Engineer: A helical glutamate stands out at this site on the target, a DUF4242 domain-containing protein from Gammaproteobacteria, because the nanobody's CDR3 loop meets both its backbone and its side chain.

The target sequence is: MMKNYMVAHTFKSEEHRSKHFEASSQLTPEYMREHMKNDSASFQMNWGNPDEMVTYCWWKAESPAAILEMLGEMAELYHNDIKEMPLVANVAD

The starting nanobody is: QVQLVETGGGLVQPGGSLRLSCTASGFRFRFSEMNWVRQAPGKGLEWLSGILGIGNDTYYADSVKGRFTISRDNAKNTLYLQMNSLQPDDTAVYFCAKERLQFIRGRIVPTEIIWGQGTQVTVSS

How do the two fit together?

Analyst: That glutamate is Glu73, numbering each chain sequentially and not by an antibody scheme. The binder's CDR3 runs from target Glu22, Ala23 and Gln26 across to Glu73, Met74 and Leu77. CDR2 lies against target Arg17, Ser18, Phe21 and Pro50, and CDR1 reaches target Asp51. All the structures and binding effects here are computed, and only experiments could confirm them.

Engineer: The first candidate combines Leu101His and Phe103Met in CDR3. Leu101 rests on target Glu22 and Ala23, while Phe103 lies against Leu71 and Met74 and shares a backbone hydrogen bond with Ala23. What happens?

Analyst: The pair is predicted to be deleterious, so the starting design remains the current lead. No reliable binding pose emerges. A more polar residue at 101 or the missing aromatic ring at 103 could weaken nonpolar packing, but the two effects cannot be separated.

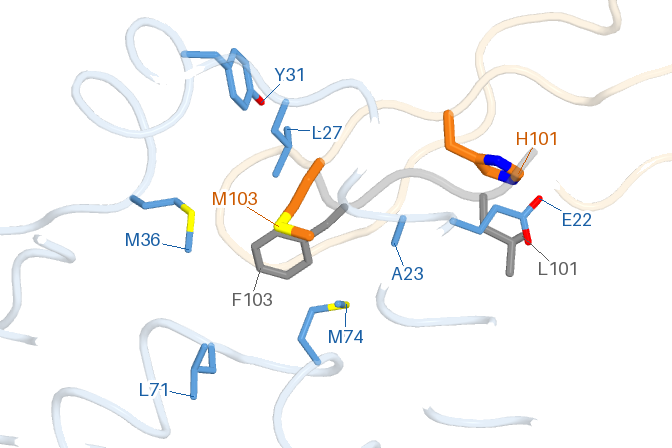
Leu101His and Phe103Met near target Glu22, Ala23, Leu71 and Met74, with old side chains in gray, new ones in orange and target residues in blue. Only one of the repeated predictions is pictured each time, with dashes for its possible hydrogen bonds; the text goes by what most predictions agree on, which may be fewer bonds.

Engineer: What about Glu33Lys in CDR1 with Gly106Arg in CDR3? Glu33 has a hydrogen bond to target Glu22 involving the backbone, and Gly106 bonds backbone to backbone with target Glu73.

Analyst: Together they are predicted to be beneficial, and both enter the current lead. Arg106 keeps the backbone bond, forms a salt bridge with target Glu69 and leans on Met70. Lys33 only grazes target Glu22. Elsewhere, binder Leu101 gains a hydrogen bond to Gln26, while Gln102 and Phe103 lose theirs to the target. Added positive charge probably suits this acidic surface, though neither mutation can take sole credit.

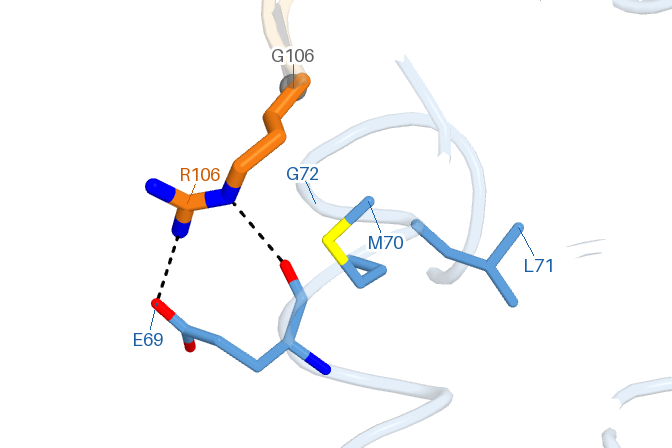
Gly106Arg beside target Glu69, Met70, Leu71 and Gly72.

Engineer: Binder Leu101 now touches target Glu22 and has that backbone hydrogen bond to Gln26. How does Leu101Thr compare?

Analyst: It is predicted to be neutral, and the current lead keeps leucine. Threonine sits against target Glu22 and Ala23. Binder Lys98 gains a salt bridge to Glu22 and Phe103 recovers its bond to Ala23, while binder Phe31 leaves target Ser25. A smaller, branched side chain seems able to cover this spot.

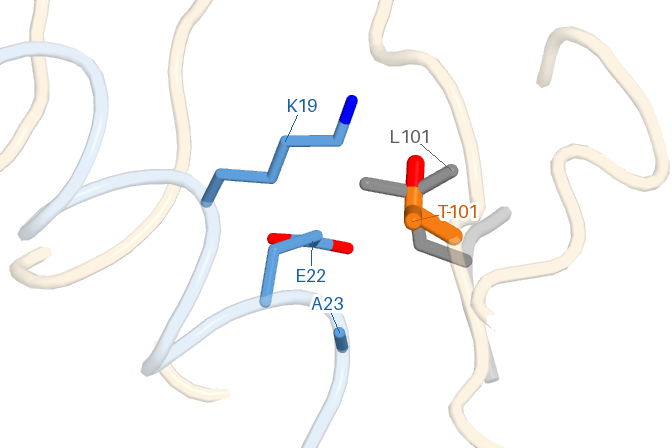
Leu101Thr with target Lys19, Glu22 and Ala23.

Engineer: Arg107, also in CDR3, lies against target Glu73. What does Arg107Gly do?

Analyst: That mutation is predicted to be deleterious and is not kept. The modelled complex is too uncertain to show new contacts. Glycine removes a positive side chain next to an acidic residue and makes the loop more flexible, and either could be the cost.

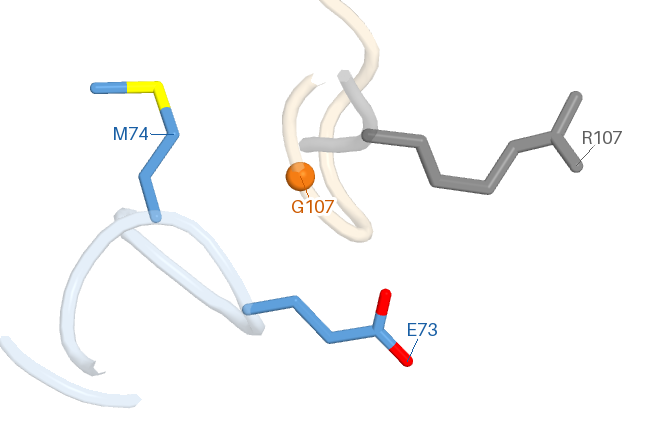
Arg107Gly next to target Glu73 and Met74.

Engineer: In CDR1, Arg30 forms a salt bridge with Asp51 in a target loop. Suppose the mutation is Arg30Gln.

Analyst: The predicted effect is strongly deleterious, so arginine stays. The candidate has no dependable placement on the target. Glutamine can make hydrogen bonds but carries no charge, which suggests that the ion pair with Asp51 is an important anchor.

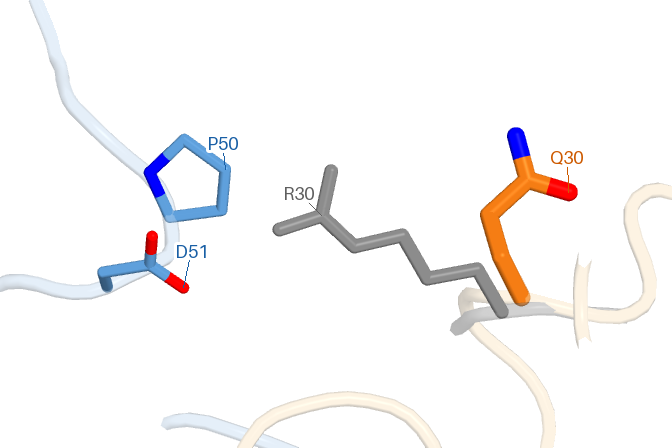
Arg30Gln near target Pro50 and Asp51.

Engineer: Next is Ile108Val. This CDR3 isoleucine contacts target Lys19, Glu73 and Met74, with a backbone hydrogen bond to Glu73.

Analyst: Valine is predicted to be deleterious, leaving the current lead unchanged. Its pose is unresolved. Isoleucine spans two helical stretches of the target, and a side chain one carbon smaller may fill the space between them less well.

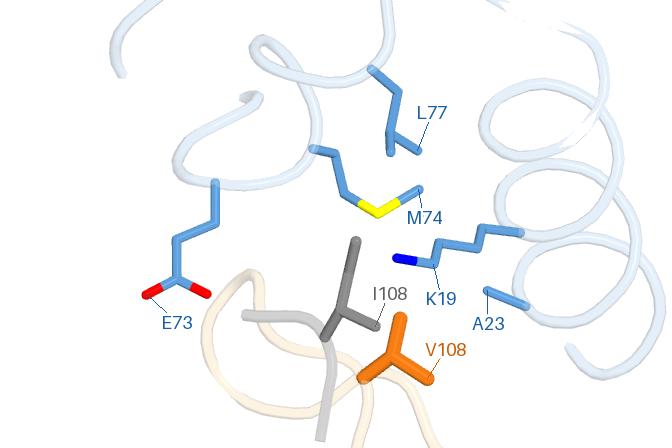
Ile108Val among target Lys19, Ala23, Glu73, Met74 and Leu77.

Engineer: And Arg106Lys? The binder's arginine pairs with target Glu69, touches Met70 and holds the backbone bond to Glu73.

Analyst: This one is predicted to be beneficial and becomes the current lead. Lysine keeps all those interactions. Binder Lys98 gains a salt bridge with target Glu22, and binder Leu101 trades its bond to Gln26 for contact with Lys19 and Ala23. Binder Phe31 loses target Ser25. The contacts at 106 do not explain the gain, although the shorter side chain may let the loop settle differently.

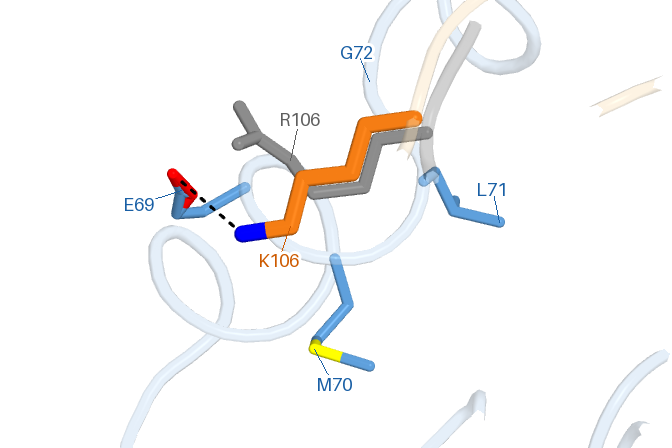
Arg106Lys alongside target Glu69, Met70, Leu71 and Gly72.

Engineer: Binder Phe103 sits on target Leu71 and Met74, its backbone bonded to that of Ala23. How does Phe103Lys fare?

Analyst: It is predicted to be strongly deleterious and is dropped. No trustworthy bound arrangement appears. The likely problem is a charge replacing a ring on a hydrophobic patch: even a site rich in acidic residues has places that need nonpolar partners.

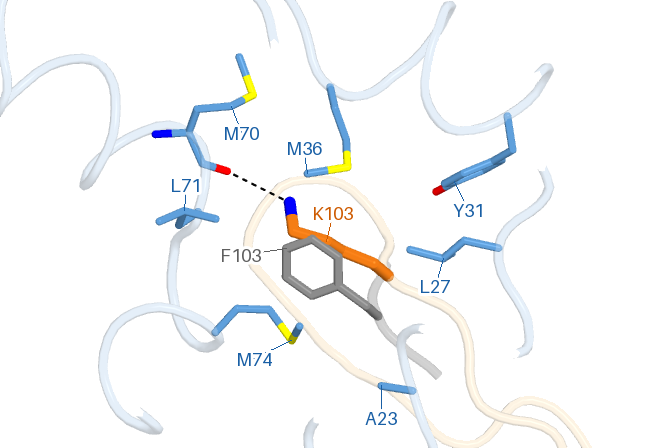
Phe103Lys with target Ala23, Leu27, Tyr31, Leu71 and Met74.

Engineer: Take Lys106Leu, then. The binder's lysine has the salt bridge to target Glu69, the contact with Met70 and the backbone bond to Glu73.

Analyst: A strongly deleterious effect is predicted, and lysine is retained. Leucine still touches Met70 but loses both the salt bridge and the backbone bond. Binder Lys98 and Gln102 also lose their links to target Glu22 and Gln26, while Phe103 gains a backbone bond to target Tyr31. Nonpolar contact apparently cannot replace the polar interactions that position this part of CDR3.

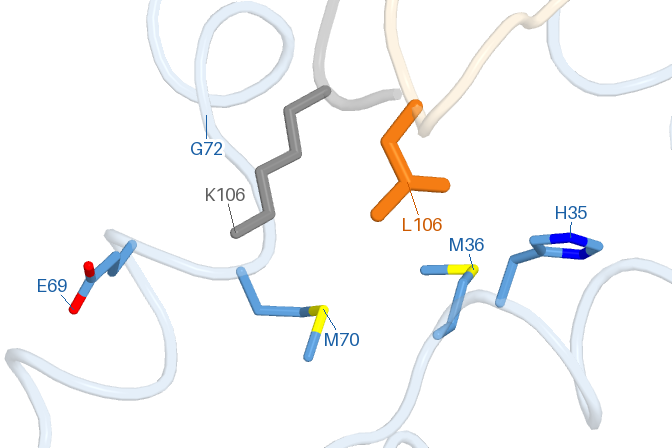
Lys106Leu near target His35, Met36, Glu69 and Met70.

Engineer: In the current lead, Ile108 nestles among target Lys19, Ala23, Glu73, Met74 and Leu77, and keeps its backbone bond to Glu73. What comes of Ile108Arg?

Analyst: Arginine is predicted to be strongly deleterious there, so isoleucine stays. The candidate cannot be placed with confidence. A long, charged side chain probably fits poorly in this largely nonpolar space, especially beside target Lys19. Taken with the valine result, that points to a need for both hydrophobicity and sufficient size.

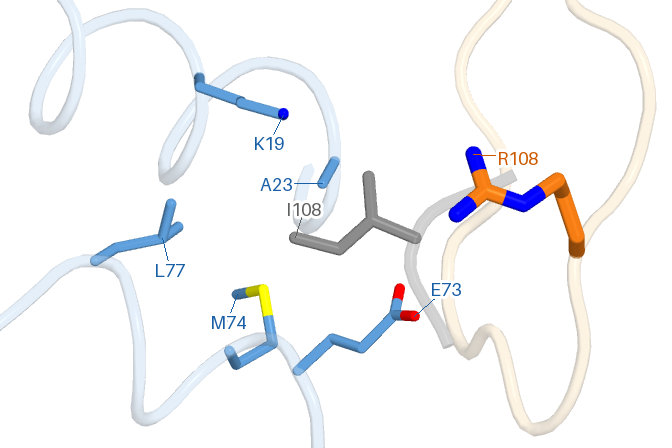
Ile108Arg laid onto the earlier design's pose, with target Lys19, Ala23, Glu73, Met74 and Leu77.

Engineer: What about Leu101Trp, where the binder's leucine covers target Lys19, Glu22 and Ala23?

Analyst: That is predicted to be deleterious and is not carried forward. Tryptophan touches the same residues, and binder Gln102 gains packing against target Gln26, but Ile108 loses contact with target Lys19. The bulky ring may disturb its neighbours, though the contacts explain the result only weakly.

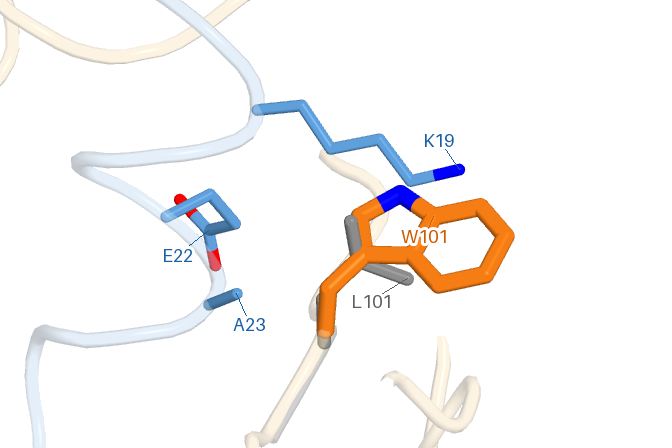
Leu101Trp against target Lys19, Glu22 and Ala23.

Engineer: Over in CDR2, Gly53 hardly reaches target Ser18. What is the prediction for Gly53Ala?

Analyst: It is predicted to be beneficial, and alanine joins the current lead. Ala53 rests on Ser18 and makes a backbone hydrogen bond to it. Binder Lys33, Asp57 and Tyr59 gain contact with target Glu22, Glu14 and Glu15, respectively, although the Lys98 salt bridge goes. The methyl group plausibly fills a small gap and steadies CDR2 against the helix.

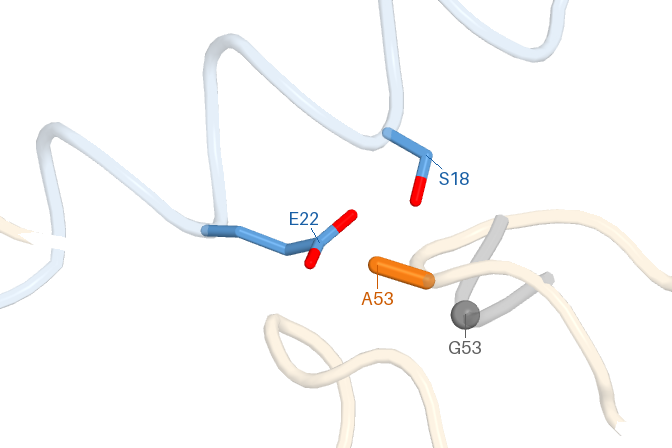
Gly53Ala beside target Ser18 and Glu22.

Engineer: Another candidate pairs Arg100Leu with Leu101Asn in CDR3. Arg100 just brushes target Gln26, and Leu101 lies on Glu22 and Ala23.

Analyst: The combination is predicted to be strongly deleterious, so neither is kept. Leu100 remains at the fringe of Gln26, Asn101 makes a hydrogen bond to Glu22 in place of leucine's packing, and binder Ile108 loses target Lys19. Lost packing or lost positive charge could be responsible, and this candidate cannot distinguish them.

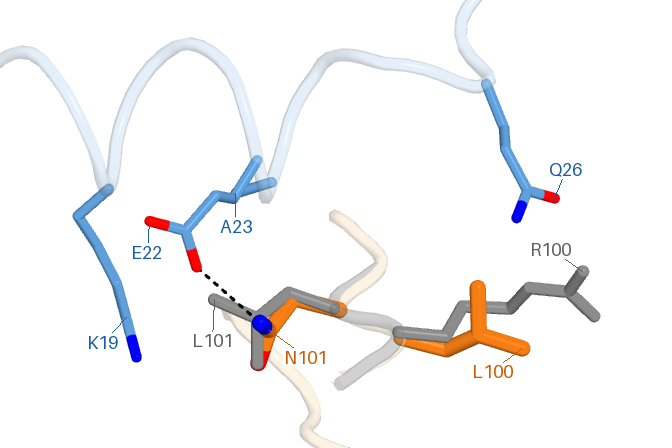
Arg100Leu and Leu101Asn with target Lys19, Glu22, Ala23 and Gln26.

Engineer: How does Lys106Leu behave with Ala53 in the binder? Here the lysine pairs with target Glu69 and bonds to the backbone of Glu73.

Analyst: Again it is predicted to be strongly deleterious, and the current lead stands. Leucine gives up both interactions for contact with target Met70. Binder Ile108 also lets go of Glu73, and Phe103 shifts its backbone bond from target Ala23 to Tyr31. New backbone bonds from binder Lys33 and Leu101 do not appear to compensate. The same loss in two backgrounds supports the idea that position 106 helps seat the loop.

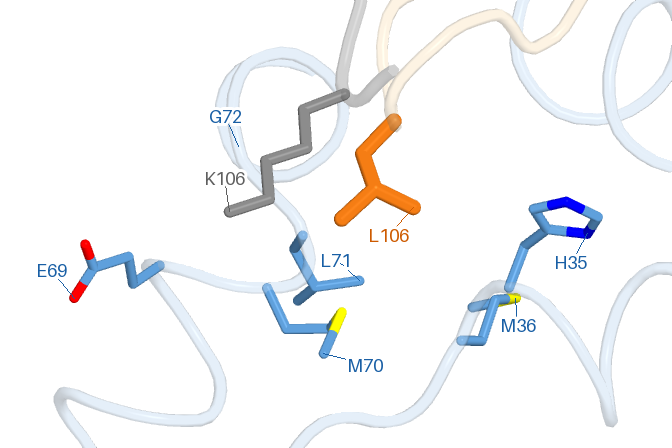
Lys106Leu with target His35, Met36, Glu69, Met70 and Leu71.

Engineer: Consider Leu52Ser with Leu101Ile. Leu52 in CDR2 contacts target Glu14, Glu15 and Ser18, and Leu101 contacts Glu22 and Ala23.

Analyst: The predicted result is neutral, and neither mutation is adopted. Ile101 preserves leucine's contacts, while Ser52 only skims Glu15. Binder Ala53 and Lys33 lose their hold on target Ser18 and Glu22, but binder Phe31 and Lys98 pick up those partners, and Phe103 gains packing on Ala23. The gains and losses may roughly cancel.

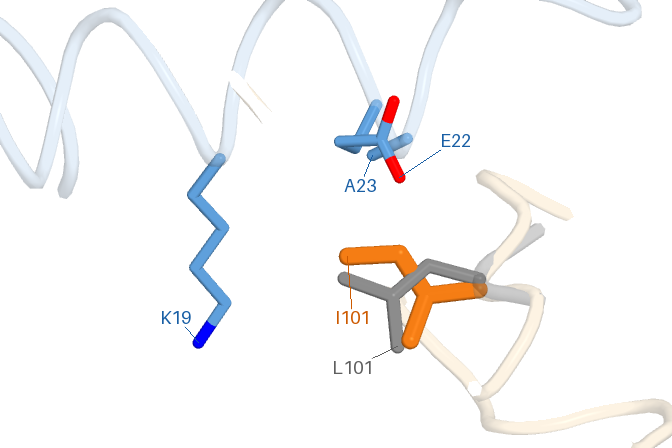
Leu101Ile near target Lys19, Glu22 and Ala23.

Engineer: And Lys33His with Leu101His? Both original binder residues touch target Glu22, and the leucine also touches Ala23.

Analyst: This candidate is predicted to be deleterious and is set aside. His33 makes a hydrogen bond to target Glu15, and His101 keeps Glu22 but loses Ala23. Binder Phe31 and Ser32 gain contacts, whereas Leu52 leaves target Glu14 and Ser18 and Ala53 loses its hydrogen bond. A looser CDR2 fit may contribute, but neither histidine can be blamed alone.

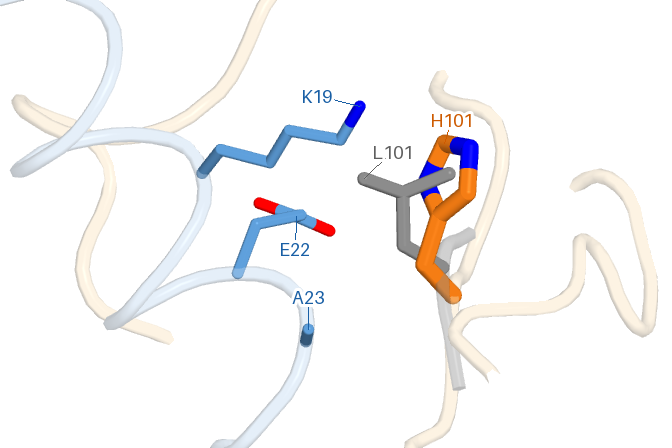
Leu101His beside target Lys19, Glu22 and Ala23.

Engineer: Which design ranks highest overall?

Analyst: The current lead, which differs from the start by Glu33Lys, Gly53Ala and Gly106Lys. Together these are predicted to be strongly beneficial, and the interface is modelled with confidence.

Its sequence is: QVQLVETGGGLVQPGGSLRLSCTASGFRFRFSKMNWVRQAPGKGLEWLSGILAIGNDTYYADSVKGRFTISRDNAKNTLYLQMNSLQPDDTAVYFCAKERLQFIRKRIVPTEIIWGQGTQVTVSS

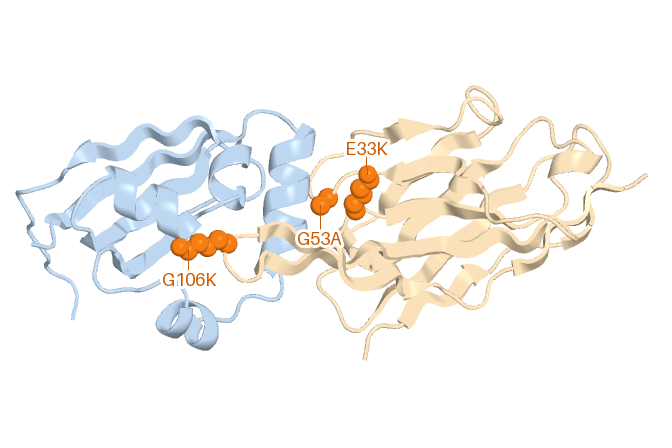
The whole final complex, with the target in pale blue, the binder in pale orange and the side chains that differ from the start as orange spheres.

Engineer: So what does this target want from a binder?

Analyst: The predictions favor hydrophobic packing flanked by well-placed positive charges. Binder Phe103 and Ile108 supply the packing around target Met74, with an aromatic ring at one and a full-sized branched side chain at the other. Binder Arg30, Lys106 and Arg107 meet target Asp51, Glu69 and Glu73, respectively, with lysine preferred over arginine at 106. Backbone hydrogen bonds tie CDR3 to target Ala23 and Glu73.

Along the helix bearing target Ser18 and Glu22, the predictions favor alanine over glycine at binder position 53 and a modest, branched side chain at 101. Leucine and threonine both serve there, as does isoleucine when paired with Leu52Ser. They disfavor tryptophan at 101, and histidine and asparagine there are suspect, though seen only alongside other mutations. They also disfavor trimming the side chain at 107 or 108. Above all, they argue against putting a positive charge at 103 or 108, or trading the one at 30 for glutamine or the one at 106 for leucine.